Client: Here is the target, the carrier domain of the hybrid PKS-NRPS synthetase traA from Penicillium crustosum: ADALEILKELSECFAAKLAMISRLADGQVGHDIPLVELGIDSLVAVEVRGWFLKELKTDIPVLKVLGGGTVATLCQQALEKL
And here is the starting binder, a 120-residue nanobody: QVKLQQSGGGLVQPGGSLRLSCAASESVDNILVRGWYRQAPGNQRELVATIVSGGATIYADSVKGRFTISRDNAKNTVYLQMNNLEPGDTAVYYCNLIREDDYGDNVIYWGQGTQVTVSS

Computed backbone of the complex, before any changes:
Amino acid sequence: ADALEILKELSECFAAKLAMISRLADGQVGHDIPLVELGIDSLVAVEVRGWFLKELKTDIPVLKVLGGGTVATLCQQALEKL
Amino acid sequence: QVKLQQSGGGLVQPGGSLRLSCAASESVDNILVRGWYRQAPGNQRELVATIVSGGATIYADSVKGRFTISRDNAKNTVYLQMNNLEPGDTAVYYCNLIREDDYGDNVIYWGQGTQVTVSS
């Protein structure tokens, strides 16, 4: 469906951005792994919030990023707010 | 310029307690997060504890149940209460503060670092 395609594309874009911000290899950013388990800290979490705000005009709070959020769940939340 | 001044570290025996303080030189608007990091020799800096603007807290697994982050907004200060200290907690501890400026950009401030040494 179109919704699943949009989620897939957004998730791939976000994962690439996250890898760049965090200096992770692209293959290290699994979409179902909590970001904190990838070593993401509050510095990166604030940049992630900024990315969603600038790209989607959607505020994904730092608490959601650090509180167990994954690429997939954060992107789902962002799309639900559109 | 906002400066973060740290205090409260030192040498303590295993099982002991310390309280770290981090005072901002002035009131800071639009704070997103405040927190504590630590760095032991030969290791990368790691997140220890975070308090977000709404008051919710997040801890590294290695310190849960032993460390407590808190704040006193009237004093522009964030604290780290460290109980039941272990030799593995030995590190330089840094506080930080991240705020959003008028343009929507993030501004990051770091304290100068405080040594904590847990040794028998």
Where does it sit on the target?

Consultant: Mostly on target helices. The target's L43, V46, V62, L63 and L66 form a greasy surface, with S42, D41 and R49 offering polar or charged contacts. CDR1 places L32 and V33 on V46, and V33 also reaches V62. CDR2 sets A56 and I58 on L63, and I58 on L66 too. In CDR3, I98 covers L43 and V46, I108 covers L43, N106 hydrogen-bonds to the backbone of V46, and E100 forms a salt bridge with R49. Framework residues Y37, L47 and W110 add contacts to D41, S42 and L43. Binder and target are each numbered sequentially along the chain shown. Every structure and every outcome here is computed, not measured in a laboratory.

Client: Start with A56E+I98S+N106I, one edit in CDR2 and two in CDR3. How does that mutant do?

Consultant: Its predicted affinity decreases sharply, so the start remains the running best. The model no longer places these residues reliably. A56 and I98 had been on hydrophobic target residues, and the edits put a charge and a small polar group there, while I106 cannot make N106's side-chain hydrogen bond. Those losses probably add up, though their shares can't be separated.

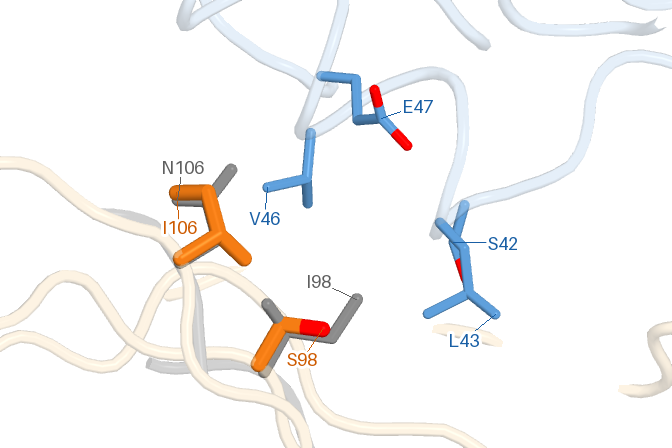
I98S and N106I, with old side chains in gray, new ones in orange and target residues S42, L43, V46 and E47 in blue. The close-ups each come from a single predicted structure, whose polar contacts are dashed; the text follows the consensus of the predictions, so the two can differ.

Client: What about D105Q+N106K, neighbours in CDR3?

Consultant: The modelled interface deteriorates badly, and the mutant is not carried forward. D105 had only a marginal contact with the target's K54, whereas N106 held the V46 backbone. Lysine is longer and charged, so it may not fit where the compact amide did. No dependable new contacts are modelled.

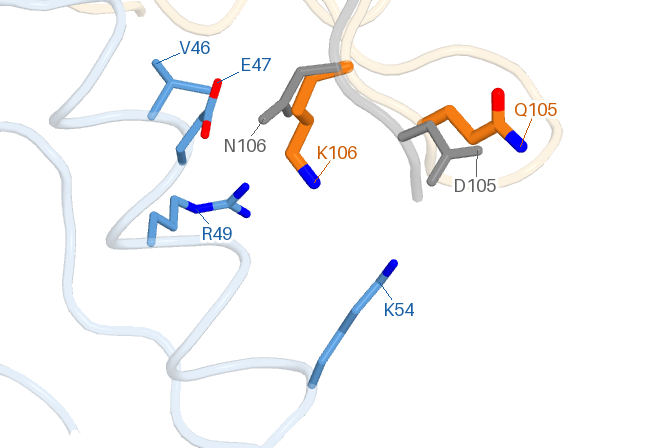
D105Q and N106K laid onto the earlier design's pose, with target residues V46, E47, R49 and K54.

Client: Now two CDR2 edits, T50I+A56G. T50 has only slight contact with S42 and L66, and A56 rests on L63.

Consultant: Predicted binding is improved, and this mutant becomes the running best. I50 still touches the target only lightly, now reaching V62 as well, and G56 nearly lets go of L63. Meanwhile V52 gains packing on V62, and Y37 loses a hydrogen bond to D41. A greasier residue 50 plausibly suits this hydrophobic patch, but the two edits came together, so neither earns the credit alone.

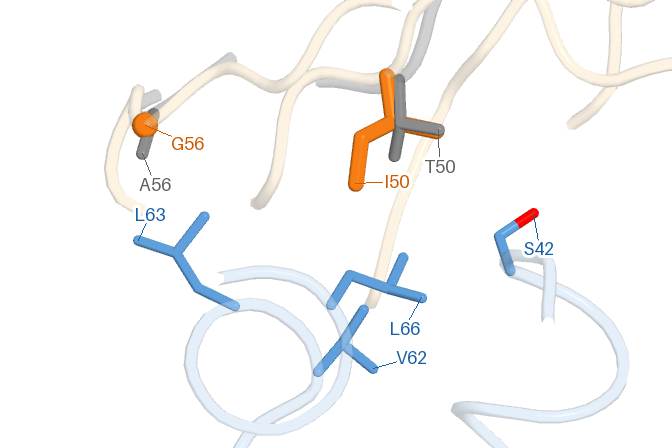
T50I and A56G, with target residues S42, V62, L63 and L66.

Client: On that design, V33Y+V52G changes CDR1 and CDR2. V33 now packs on S42, and V52 on V62 and L63. Does it help?

Consultant: No, predicted affinity falls steeply and the running best stays. Glycine has no side chain with which to cover V62 and L63, and tyrosine is far bulkier than valine. Either could be responsible, as the model offers no trustworthy pose for the mutant.

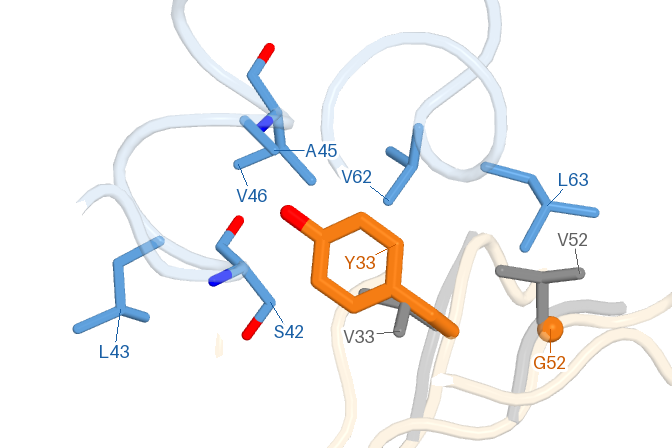
V33Y and V52G laid onto the earlier design's pose, with target residues S42, L43, A45, V46, V62 and L63.

Client: And T57I+I58S+N106R, two edits in CDR2 and one in CDR3?

Consultant: Predicted binding is much reduced, so nothing is carried forward. I58 had covered L63 and L66, and a small polar serine is a poor substitute there. Arginine also replaces the amide that bonded to V46's backbone. T57 had only grazed L63, so its part is unclear.

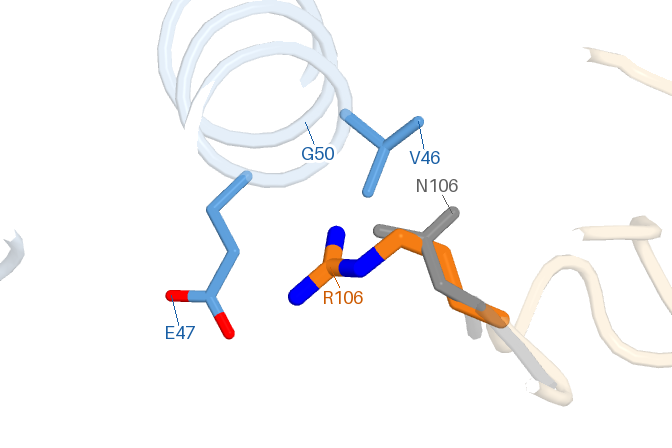
N106R laid onto the earlier design's pose, with target residues V46, E47 and G50.

Client: Try V33Q+I98K, which puts polar side chains in CDR1 and CDR3.

Consultant: The modelled interface deteriorates severely, leaving the running best in place. I98 had sat on the target's L43 and V46, where a lysine would probably bury its charge at a cost. Glutamine likewise swaps a greasy contact for a polar chain. The model settles on no reliable arrangement for either.

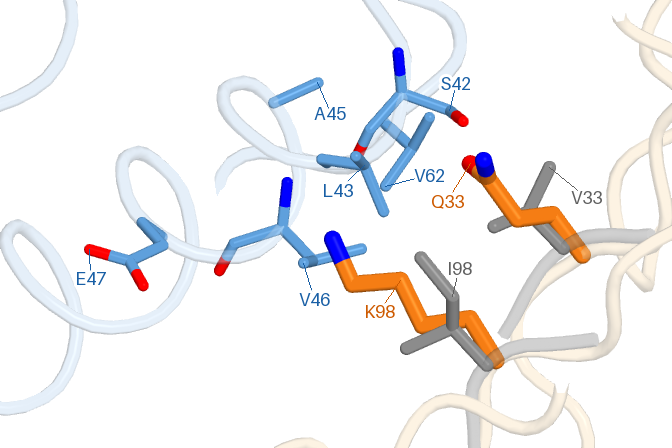
V33Q and I98K laid onto the earlier design's pose, with target residues S42, L43, A45, V46, E47 and V62.

Client: G56I+N106D adds bulk in CDR2 and a negative charge in CDR3, with the target's R49 nearby. What happens?

Consultant: Predicted affinity decreases heavily, even though D106 gains a salt bridge with R49 and still packs on V46. The hydrogen bond to V46's backbone is gone and the whole pose shifts: L32 moves from V46 to L63, V52 leaves V62, and I58 trades L63 for V36. I56 finds no steady contact. The new charge pair apparently doesn't repay that rearrangement, and the mutant is dropped.

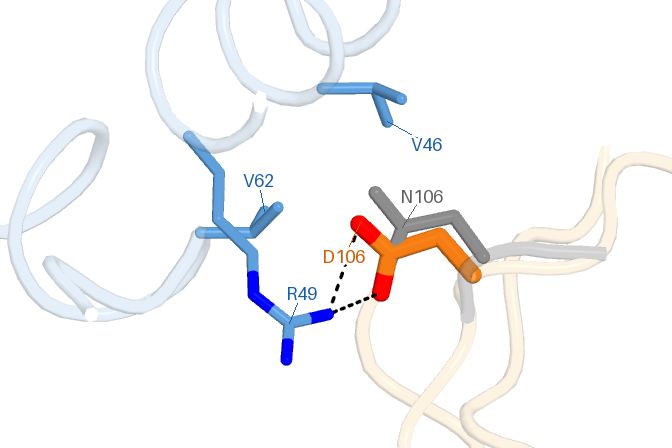
N106D, with the old binder laid onto the new pose, and target residues V46, R49 and V62.

Client: Then what of N106D alongside a mild CDR2 edit, I58V+N106D?

Consultant: Again, predicted binding is strongly reduced, and the running best holds. Valine is still hydrophobic but smaller, so it may cover L63 and L66 less fully than I58. This time the model doesn't show a dependable salt bridge from D106, and the blame can't be divided.

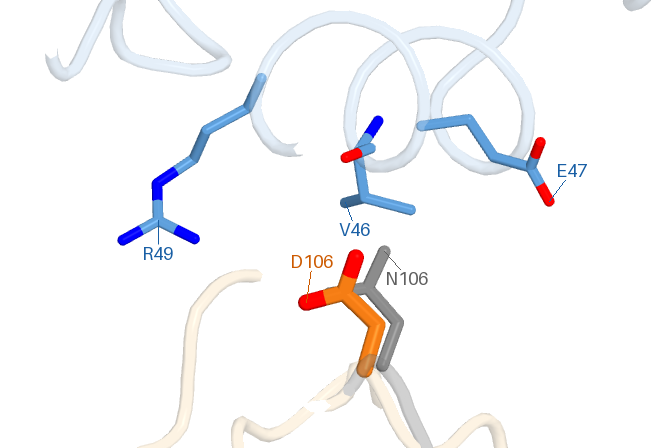
N106D laid onto the earlier design's pose, with target residues V46, E47 and R49.

Client: Next, V33N+I50M+N106G, one edit in each CDR.

Consultant: The modelled interface is much worse, so the mutant is set aside. G106 has no side chain to bond with V46's backbone, and N33 puts a polar group where valine packed on S42. I50 had made only light contacts, and nothing in the model shows what methionine does instead.

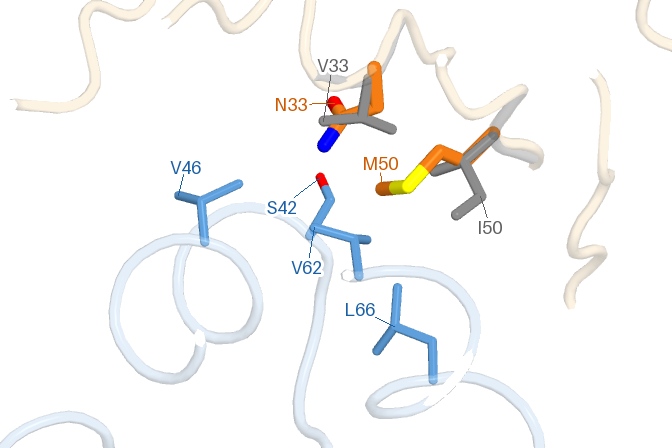
V33N and I50M laid onto the earlier design's pose, with target residues S42, V46, V62 and L66.

Client: Within CDR3, consider I98L+E100V+I108M. Two of the three swap one hydrophobic residue for another.

Consultant: Predicted affinity still drops a long way, and the running best is unchanged. The clearest loss is E100's salt bridge with the target's R49, which an uncharged valine cannot make. I98 and I108 had packed on L43, and the new shapes may fit less well, but that is less certain.

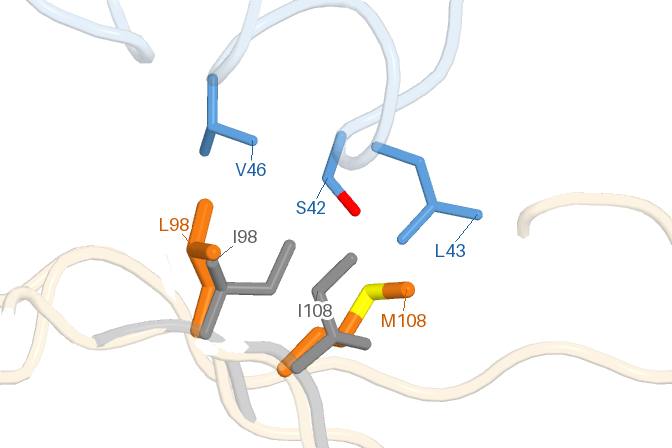
I98L and I108M laid onto the earlier design's pose, with target residues S42, L43 and V46.

Client: V52I+T57I+I58V keeps CDR2 hydrophobic, and greasier at 57. Is that enough?

Consultant: It is not: predicted binding is greatly reduced and the mutant goes no further. V52 and I58 had covered V62, L63 and L66 between them. Since both replacements are also hydrophobic, the contacts don't explain the size of the drop. A sensitivity to side-chain size is one possibility.

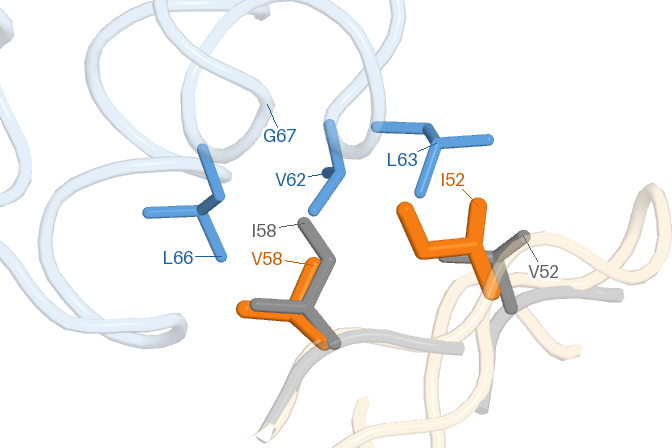
V52I and I58V laid onto the earlier design's pose, with target residues V62, L63, L66 and G67.

Client: I50V+G54D+I108V trims two side chains and adds a charge in CDR2. G54 has no steady contact with the target.

Consultant: Predicted affinity increases, and this mutant is the new running best. V50 now packs properly on L66, where I50 had only light contacts with S42, V62 and L66. V108 keeps its hold on L43, and D54 stays clear of the target. The smaller residue 50 perhaps fits better, but the gain belongs to the three edits jointly.

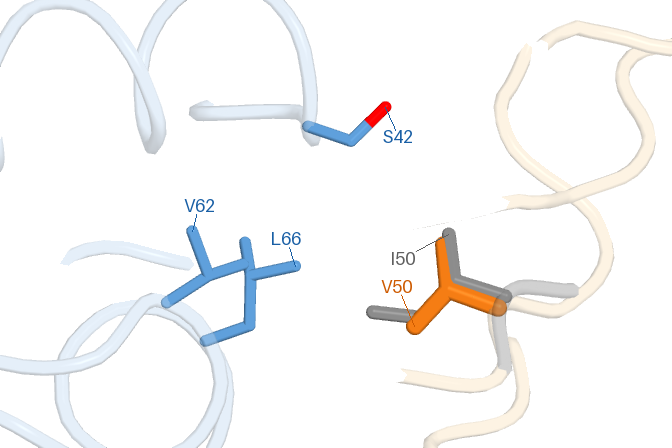
I50V, with target residues S42, V62 and L66.

Client: From there, V33H+V50Q+N96M. V33 now packs on S42 and V62, V50 on L66, and N96 in CDR3 grazes S42 and L43.

Consultant: The modelled interface deteriorates markedly, so the running best stands. Histidine and glutamine both bring polarity to spots where valine met the target's hydrophobic surface, a likely cost. N96 had little contact to lose, so M96's role remains open.

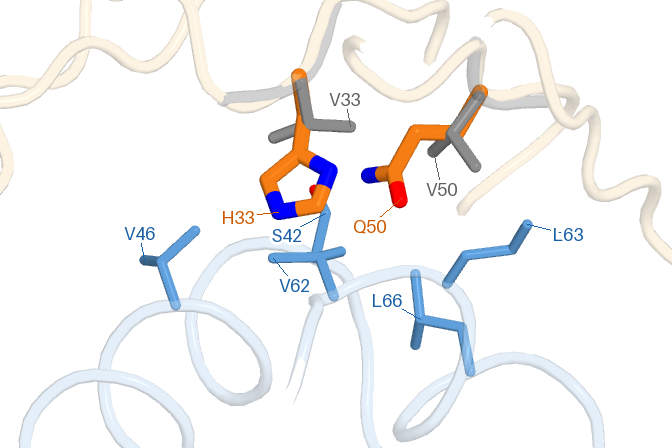
V33H and V50Q laid onto the earlier design's pose, with target residues S42, V46, V62, L63 and L66.

Client: Could aromatic rings do more? L32Y+I58Y puts one in CDR1 and one in CDR2.

Consultant: Predicted binding is far weaker, and the mutant is rejected. Y32 keeps R49 but loses V46; Y58 keeps L66 and gains V36 but loses L63. L47 picks up L66, yet V33 loses S42, E100 its salt bridge and N106 its hydrogen bond. The larger rings probably disturb a close fit.

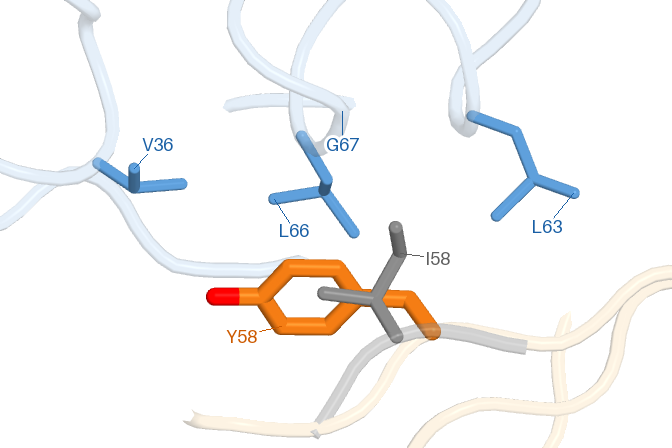
I58Y, with target residues V36, L63, L66 and G67.

Client: L32M+G56Q is subtler in CDR1, with a longer polar chain in CDR2.

Consultant: Predicted affinity decreases substantially, so neither edit is kept. L32 had packed on V46 and R49, and G56 barely met L63. Glutamine's added length may crowd that spot. Methionine is hydrophobic like leucine, and the contacts don't say whether it contributes to the loss.

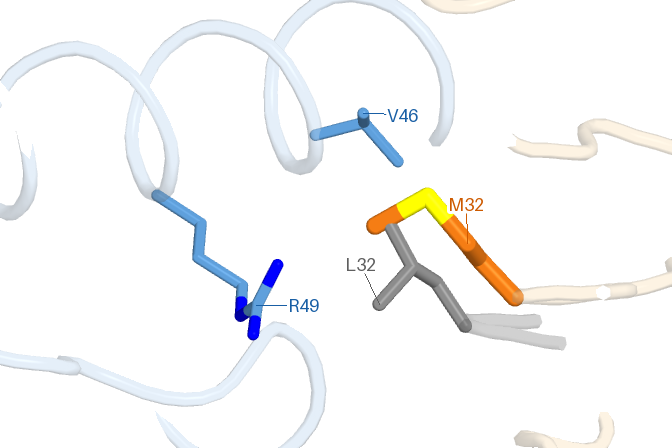
L32M, with target residues V46 and R49.

Client: How about G56I+E100Y?

Consultant: The modelled interface is far poorer, and the running best remains. Tyrosine lacks the negative charge that paired E100 with the target's R49, and isoleucine brings bulk where glycine left room beside L63. Both are plausible causes, and the mutant has no well-defined pose to decide between them.

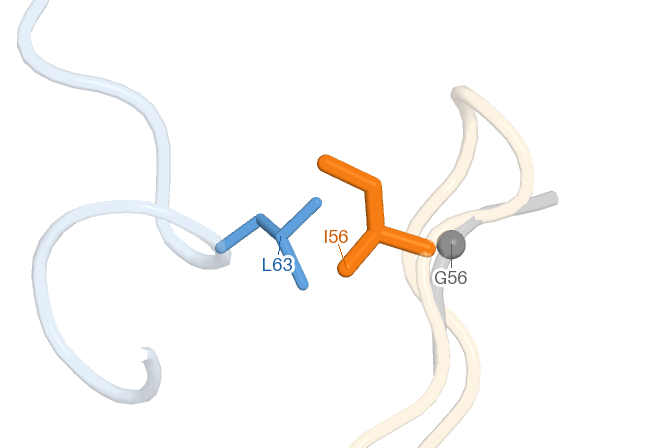
G56I laid onto the earlier design's pose, with target residue L63.

Client: And I98Y+N106Y, two tyrosines in CDR3?

Consultant: Predicted binding is heavily reduced, and the running best is retained. I98 had covered L43 and V46 while N106 bonded to V46's backbone. Tyrosine is much larger than asparagine and differs in shape from isoleucine, so crowding is a fair inference.

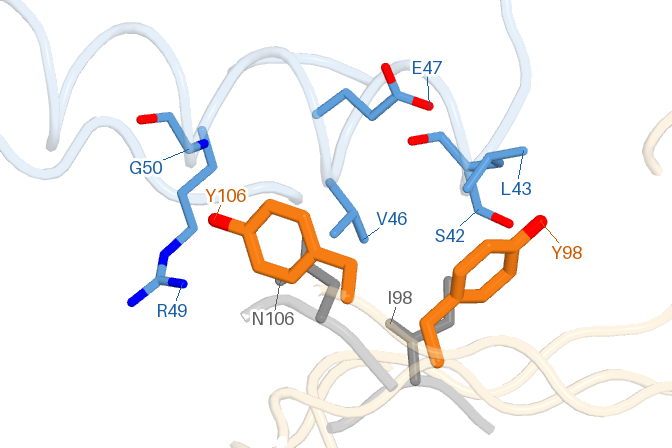
I98Y and N106Y, with target residues S42, L43, V46, E47, R49 and G50.

Client: Where does that leave the design?

Consultant: The overall best is the mutant that introduced I50V+G54D+I108V. Relative to the start it carries T50V+G54D+A56G+I108V, and its predicted affinity is much higher, with moderate confidence in the modelled interface. Its sequence is: QVKLQQSGGGLVQPGGSLRLSCAASESVDNILVRGWYRQAPGNQRELVAVIVSDGGTIYADSVKGRFTISRDNAKNTVYLQMNNLEPGDTAVYYCNLIREDDYGDNVVYWGQGTQVTVSS

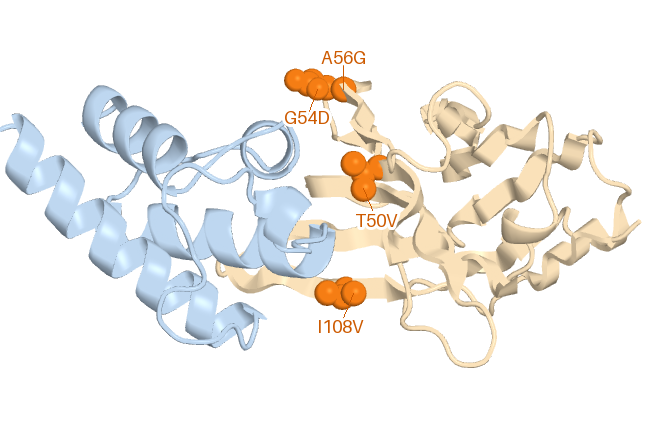
The whole final complex, target in pale blue and binder in pale orange, with the side chains that differ from the start as orange spheres.

Client: So what does this target want from a binder?

Consultant: The predictions favor a compact hydrophobic surface fixed by a few polar contacts. In CDR2, they favor valine at 50, against L66, and isoleucine at 58, across L63 and L66; serine, valine and tyrosine at 58 all came with losses. V52 covers V62 and L63, and position 56 seems best kept small, since glutamate, isoleucine and glutamine all appeared in failing mutants. In CDR1, L32 and V33 look worth keeping, with polar or bulky replacements at 33 best avoided. In CDR3, I98 belongs on L43 and V46, valine is accepted at 108, E100 should keep its charge for R49, and N106 should keep its amide for V46's backbone; six different replacements there all sat in losing mutants. Even a new salt bridge from D106 did not rescue one. Because every mutant combined edits, these are leanings for each position, not proofs.